Our target is a bacterial 1-deoxy-D-xylulose-5-phosphate reductoisomerase, with this sequence: MKKIAILGSTGSIGKSTLKIIKQNPDLYDVVAIGANTNIDDLEKQANEFNPKIIAVFDENKAKDLKKRLSNHPEIKVVSSIDGLIEIATLGEIDLVMVAMQGSIALKPTIEAIKAKKVIGLANKEVLVAAGDLINKLKKEYKACIVPVDSEHSAIFQ

We start from this 65-residue minibinder: MSENEKKALKLLLKHYRKYKKEVAESGGDDDDDDVEEAREDFMIALALARPYVKDLDIQREFLNQ

A model of the two together, with the target as the first chain:
């Protein structure tokens, strides 16, 4: 069974990823999820998927989520950029889905590449802002990056 | 191929067929909302299948056929 981390599990692509995973429970296990601020959706996802770790970039929201998850004391809640990097680089993770919007996802993506993860990359800002750096690091670490963007499917041509 | 590799490939093919069906029903309109949704799901399925099917040539198998 392959182990999955999702950066931005509460957005459109993150939710679609979880839906496909739920339909295939013998193939995939969601170990880590994360978001910027949406702890309402993270709480629902924690109850449904029982991840080991949740990252919430906003430190105050992370504290609130930890309190809300008092019925799940085994779930680790981490915060800030270090929390996002932690879930993107966990040793047991086979695939990191980078579905988080904005430049906040750049450093976690770089660290996932350095950790030799398979990466689903749905963040346009990372591709636009750092495409040359990402391609250099991909070659250096022999990372596998799969673009997940409906508007850029022609890139495979 | 292992049983899990076969299942991951079946999942990938399911989403590929759904995407191709939506393209056909739209008359090849890449900007159609149903086409965009199915393409996104197919691209998600590609990423999810990759840890199971490491030597999959996505361009050869799905985009250039």
């Amino acid at each position: 069974m392959k182990k999955i981390a999702i950066l931005g599990s509460t957005g459109s692509i993150g939710k679609s990823t979880l839906k496909i995973i739920k339909q295939n429970p013998d193939l995939y296990d969601v170990v880590a999820i994360g978001a910027n601020t949406n702890i309402d959706d993270l709480e629902k996802q924690a109850n449904e998927f029982n991840p080991k770790i949740i990252a919430v970039f906003d430190e105050n929201k992370a504290k609130d989520l930890k309190k809300r998850l008092s019925n799940h004391p085994e779930i680790k809640v981490v915060s800030s950029i270090d929390g996002l990097i932690e879930i993107a680089t966990l040793g047991e993770i086979d695939l990191v889905m980078v579905a988080m919007q904005g430049s906040i996802a750049l450093k976690p993506t770089i660290e996932a590449i350095k950790a030799k993860k398979v990466i689903g990359l749905a963040n346009k800002e990372v591709l636009v802002a750092a495409g040359d750096l990402i391609n250099k690091l991909k070659k250096e670490y022999k990372a596998c990056i799969v673009p997940v963007d409906s508007e850029h499917s022609a890139i495979f041509q | 191929m292992s049983e899990n590799e076969k299942k991951a490939l079946k999942l990938l093919l399911k989403h590929y067929r759904k995407y191709k069906k939506e393209v056909a029903e739209s008359g090849g309109d890449d900007d159609d909302d149903d086409v965009e949704e199915a393409r996104e799901d197919f691209m998600i399925a590609l990423a999810l299948a990759r840890p199971y099917v490491k030597d999959l040539d996505i361009q050869r198998e799905f985009l250039n056929q």

The site is largely hydrophobic. It takes in a target helix bearing Ile13 and Ile20, strand residues such as Tyr28 and Val146, and nearby loops. The binder lays its second helix across this surface, flanked by its first and third. Every structure here, and every gain, loss or tie, is computed rather than measured. We compare each mutant with the parent, the best design so far.

We begin with Asn4Pro and Ala47Pro, which leave predicted binding about unchanged. Pro4 only grazes the target's Leu27, while Pro47 reaches beyond Val146 to the target's Met97, Gly120 and Val148. Proline can strain a helix, which may offset the extra packing.

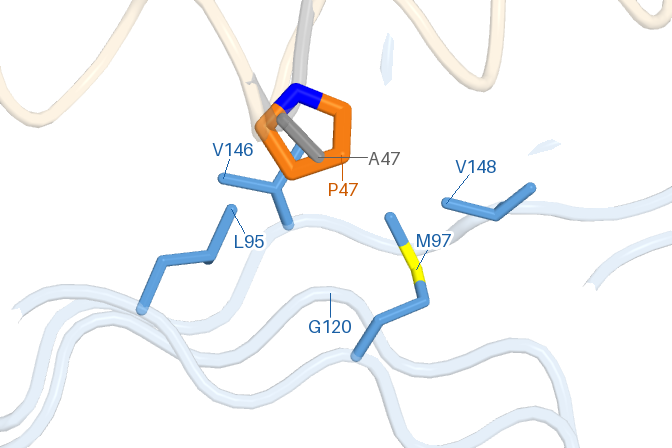
Ala47Pro near target Met97, Val146 and Val148, with the old side chain gray, the new one orange and target residues blue. Dashes in these pictures mark polar contacts in a single prediction; only those that persist from model to model count as bonds in the text.

Next we evaluate Lys7Glu, Glu40Gln, Leu48Tyr and Tyr52Phe. This mutant is predicted to bind far more weakly, and has no reliable pose. In the parent, Lys7 pairs with the target's Asp26, Leu48 nestles among hydrophobic side chains, and Tyr52 hydrogen-bonds to the target backbone at Lys2 and Leu27. Charge repulsion, crowding and the missing hydroxyl are all plausible causes.

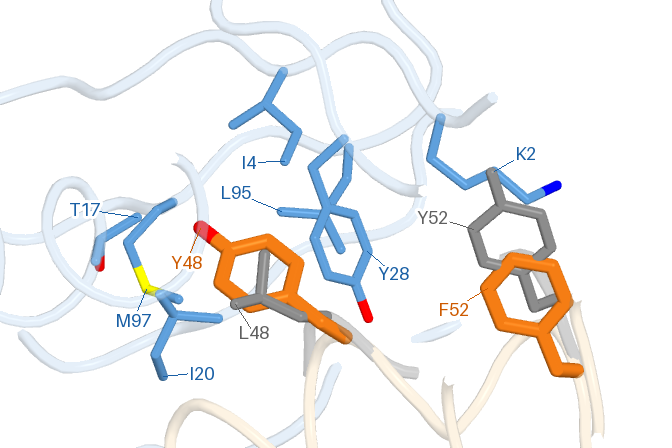
Leu48Tyr and Tyr52Phe near target Lys2, Ile20, Tyr28 and Leu95.

The Asn4Thr, Gln59Glu mutant shows about the same modelled binding. Thr4 still rests on the target's Leu27. Glu59, in the third helix, gives up glutamine's hydrogen bond to the backbone of the target's Phe156, so that bond seems dispensable.

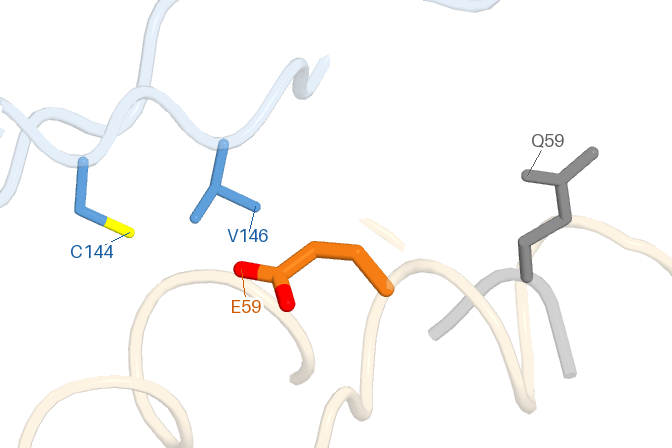
Gln59Glu near target Cys144 and Val146, with the old binder laid onto the new pose.

The predicted effect of Lys7Arg with Glu36Gln is neither stronger nor weaker binding. Arginine preserves the salt bridge to the target's Asp26. Gln36 removes a negative charge near the target's Glu151, but finds no lasting partner.

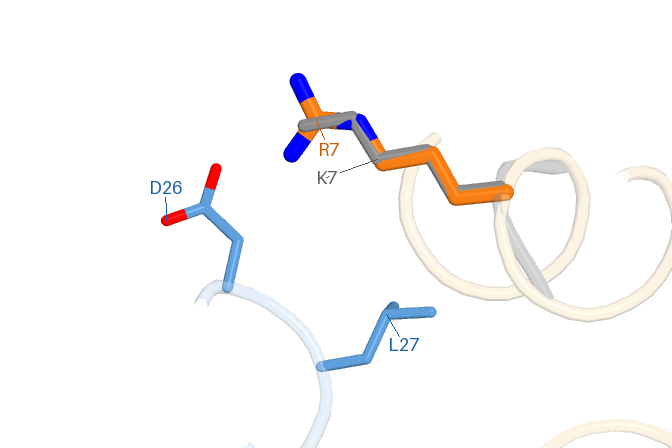
Lys7Arg beside target Asp26 and Leu27.

With the parent as baseline, Glu36Asp and Met43Phe keep predicted affinity about level. The shorter Asp36 has no steady contact, and Phe43 lies against the target's Val148 and Phe156, just as methionine does. Either hydrophobic side chain appears to serve.

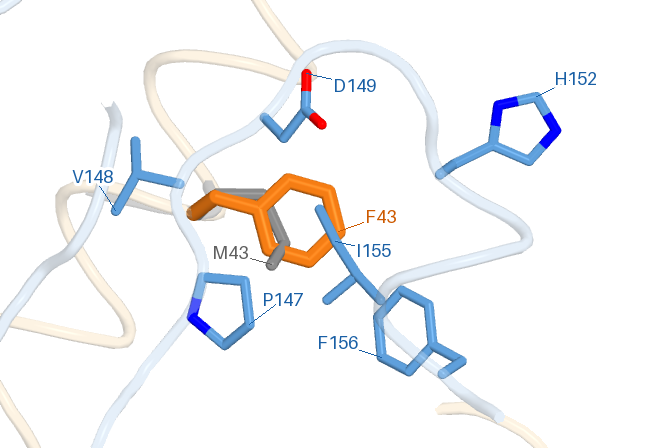
Met43Phe beside target Val148 and Phe156.

For Asn4His, Glu40Gln, Ile44Arg and Leu46Phe, the computed change is a large decrease in binding, with no trustworthy pose. The parent's Ile44 sits against the target helix at Ile13, Ser16, Thr17 and Ile20. Burying a long, charged arginine there could be costly, though the other mutations may contribute.

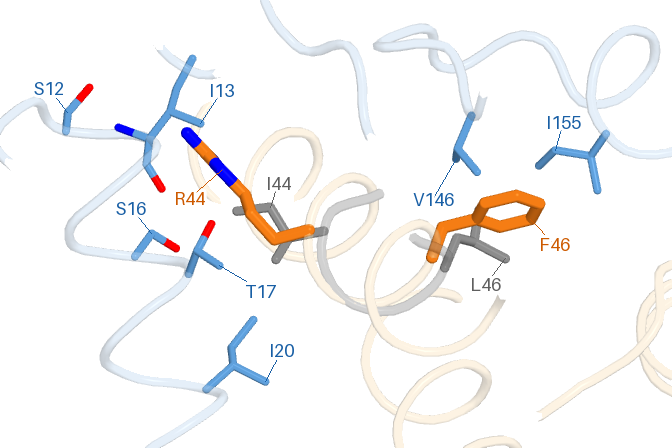
Ile44Arg and Leu46Phe near target Ile13, Ile20 and Val146.

Glu36His, Glu40Gln, Leu48Ala and Tyr52Trp together weaken predicted binding. His36 gains a hydrogen bond to the target's Ser150 backbone, and Gln40 bonds to its Ser12 and Ser16. But Ala48 no longer reaches the target's Ile20, Ile21 or Leu95, and Trp52 loses tyrosine's hydrogen bonds. The new polar contacts apparently cannot repay those losses.

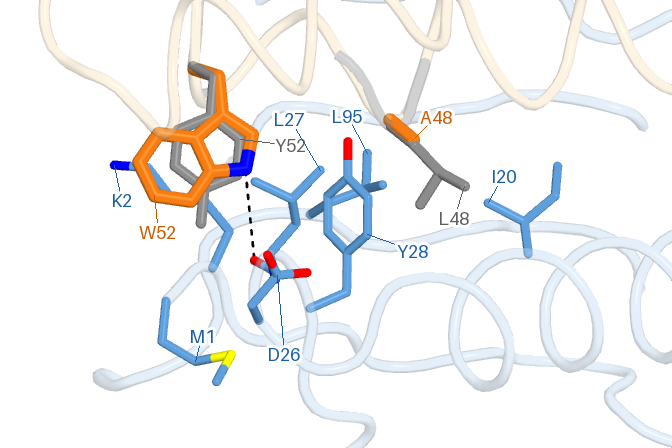
Tyr52Trp and Leu48Ala near target Lys2, Ile20, Leu27 and Tyr28.

Now take Leu46Phe, Leu48Phe, Tyr52Val and Leu63Val. This mutant is predicted to bind far more weakly. Both phenylalanines find additional hydrophobic neighbours, but the short valines fall out of contact: position 52 leaves the target's Lys2, Leu27 and Tyr28, and position 63 leaves its Phe156. Added bulk in one place does not seem to replace a lost anchor in another.

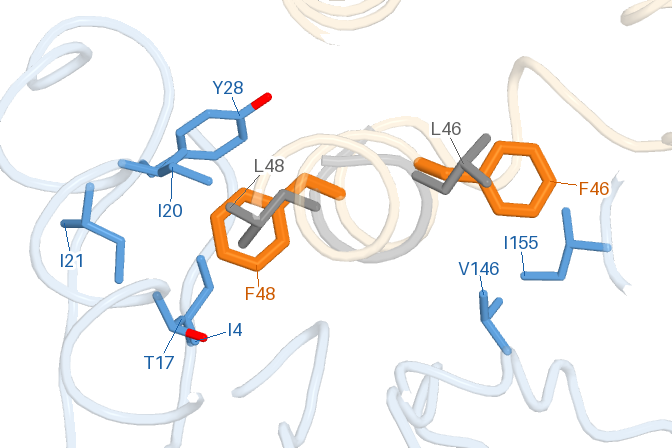
Leu48Phe and Leu46Phe near target Ile20, Tyr28, Val146 and Ile155.

The Ala47Arg, Leu48Phe mutant shows much poorer predicted binding, and no dependable pose. The parent's small Ala47 faces the target's Val146, in a hydrophobic patch that accepted proline. Arginine probably fits badly there, although Phe48 may also crowd the interface.

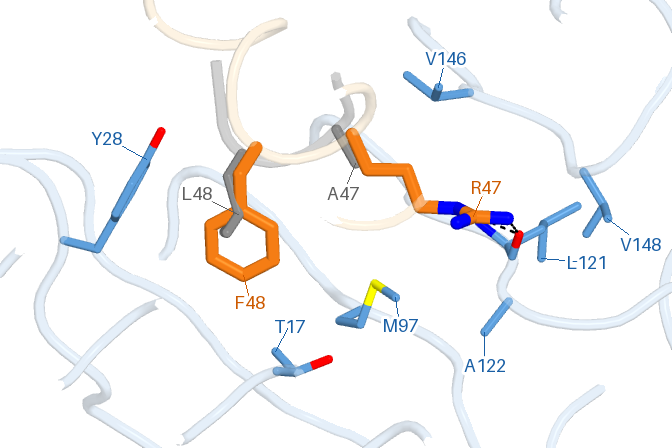
Leu48Phe and Ala47Arg near target Tyr28, Met97 and Val146.

The expected effect of Leu11Asn, Glu36Met, Leu46Ala and Arg50Glu is little change in binding. Asn11 trades packing on the target's Ile20 and Tyr28 for a hydrogen bond to its Asn24. Met36 meets the target's Ser150, while Ala46 nearly lets go of Val146. Glu50 keeps arginine's contacts with the target's Val118, Cys144 and Val146, suggesting that the carbon chain matters more here than the charge.

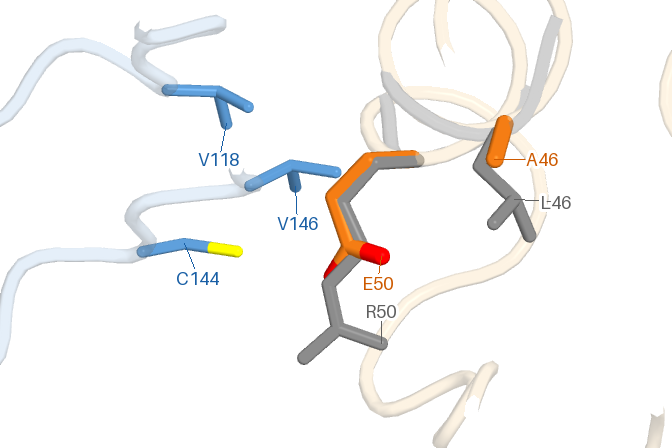
Arg50Glu and Leu46Ala beside target Val118, Cys144 and Val146.

Against the parent, Leu11Met with Leu46Gln raises predicted affinity. The direct contacts don't explain why: Met11 keeps the target's Asn24 and Tyr28 but not Ile20, and Gln46 only brushes its Val146. Elsewhere, the binder's Asp41 gains a salt bridge to the target's Lys19 and packs against Ile20, so a subtle repositioning may help. Both mutations go forward in the new parent.

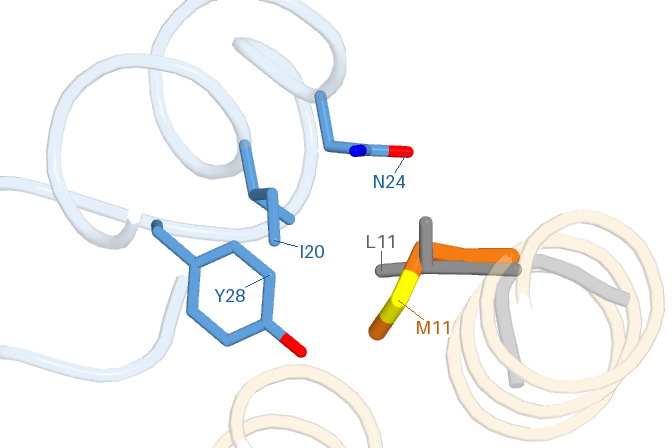
Leu11Met beside target Ile20, Asn24 and Tyr28.

For Ala8Ser, Asp41Phe, Met43Arg and Ile44Leu, the computed change is a steep fall in binding, and the pose is uncertain. Phe41 cannot keep the salt bridge, Arg43 brings charge where methionine meets the target's Val148, and Leu44 alters the shape presented to the target helix. We cannot separate their effects.

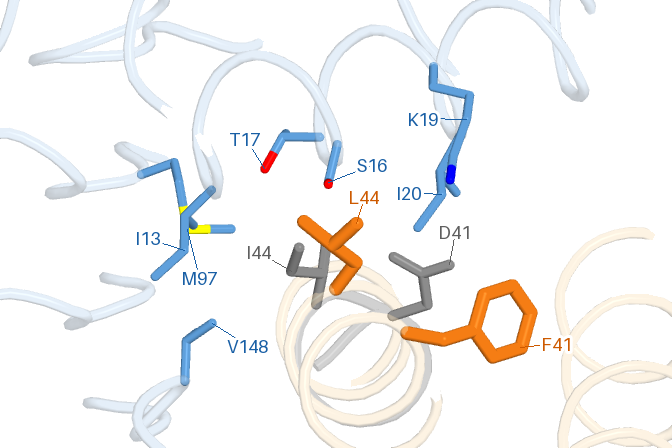
Ile44Leu and Asp41Phe near target Ile13, Lys19 and Ile20, with the mutant laid onto the earlier design's pose.

Asn4Asp and Asp41Phe leave predicted binding essentially unchanged. Asp4 makes only glancing contact with the target's Leu27. Phe41 exchanges the salt bridge for packing along the target's Ser16, Lys19 and Ile20, apparently an even trade. So Phe41 alone is unlikely to explain the previous mutant.

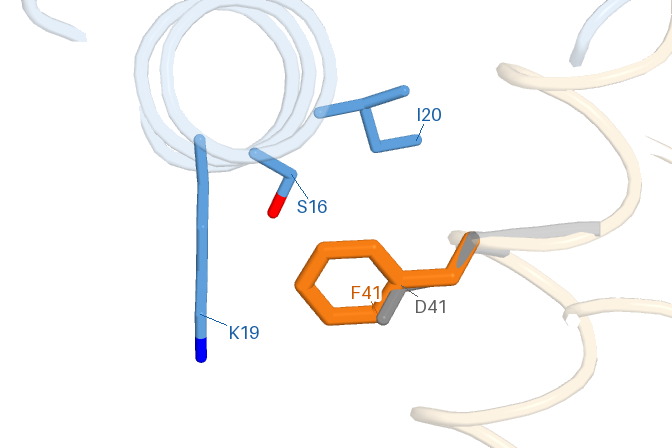
Asp41Phe beside target Ser16, Lys19 and Ile20.

We then evaluate Asp41Phe with Leu56Pro. This mutant is predicted to bind about as strongly as the parent. Phe41 packs the same way again, and position 56, in the third helix, stays clear of the target with either side chain.

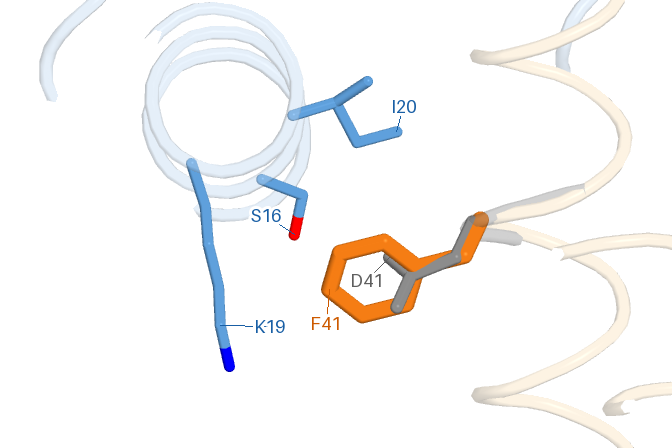
Asp41Phe with target residues Ser16, Lys19 and Ile20.

The Lys14Arg, His15Leu, Met43Tyr, Ile44Asp mutant shows poorer modelled binding. Arg14 makes no stable contact, while Leu15 and Tyr43 keep their predecessors' partners. Asp44 hydrogen-bonds to the target's Ser16 but abandons its Ile13, Thr17 and Ile20. That loss of hydrophobic packing is the likeliest cause.

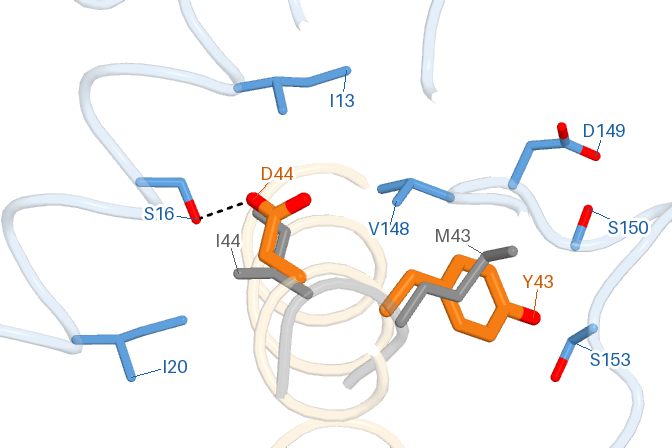
Ile44Asp and Met43Tyr near target Ile13, Ser16, Ile20 and Val148.

The predicted effect of Glu40Lys, Asp41Phe, Ala49Val and Leu56Pro is stronger binding. Lys40 retains glutamate's packing on the target's Ile13 and adds hydrogen bonds to its Ser12 and Ser16. Phe41 lies alongside, and Val49, like alanine, just skims the target's Tyr28. Since Phe41 and Pro56 together were neutral, Lys40 is the natural suspect, but no mutant isolates it, and Gln40 made similar bonds in a design predicted to bind more weakly. All four mutations are kept.

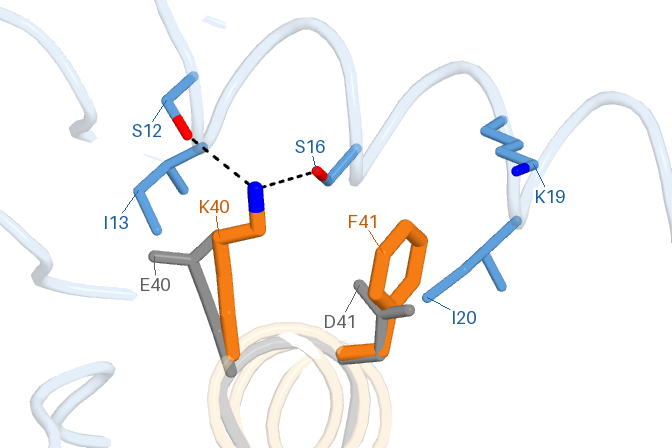
Glu40Lys and Asp41Phe beside target Ser12, Ile13, Ser16, Lys19 and Ile20.

That gives us the best design overall, carrying Leu11Met, Glu40Lys, Asp41Phe, Leu46Gln, Ala49Val and Leu56Pro. Its interface is modelled with confidence, and it is predicted to bind better than the start: MSENEKKALKMLLKHYRKYKKEVAESGGDDDDDDVEEARKFFMIAQALVRPYVKDPDIQREFLNQ

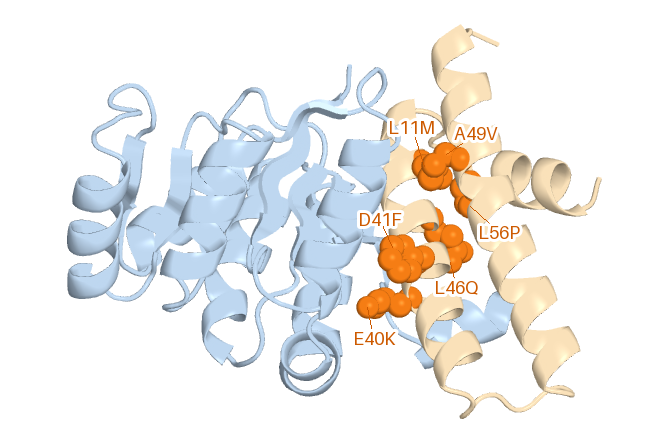
The whole final complex, with the target pale blue, the binder pale orange and side chains that differ from the start as orange spheres.

So what does this target want? The predictions favor a hydrophobic core on the binder's second helix: Ile44 against the target's Ile13 and Ile20, Leu48 against its Ile20 and Tyr28, and Tyr52 bonding to its backbone at Lys2 and Leu27. Every mutant that alters one of these fares worse, though always with other mutations present. Position 47 appears to suit a compact nonpolar residue, and position 43 methionine or phenylalanine.

Around that core, the predictions favor a positive residue at binder position 7 facing the target's Asp26, and Lys40 reaching its Ser12 and Ser16, in company with Phe41 and Val49. Met11 and Gln46 are favored as a pair, while positions 4, 36, 50, 56 and 59 tolerate change. What they argue against is charge at 44 or 47, a larger or smaller side chain at 48, and giving up core packing or the Tyr52 hydroxyl for new hydrogen bonds at the edge.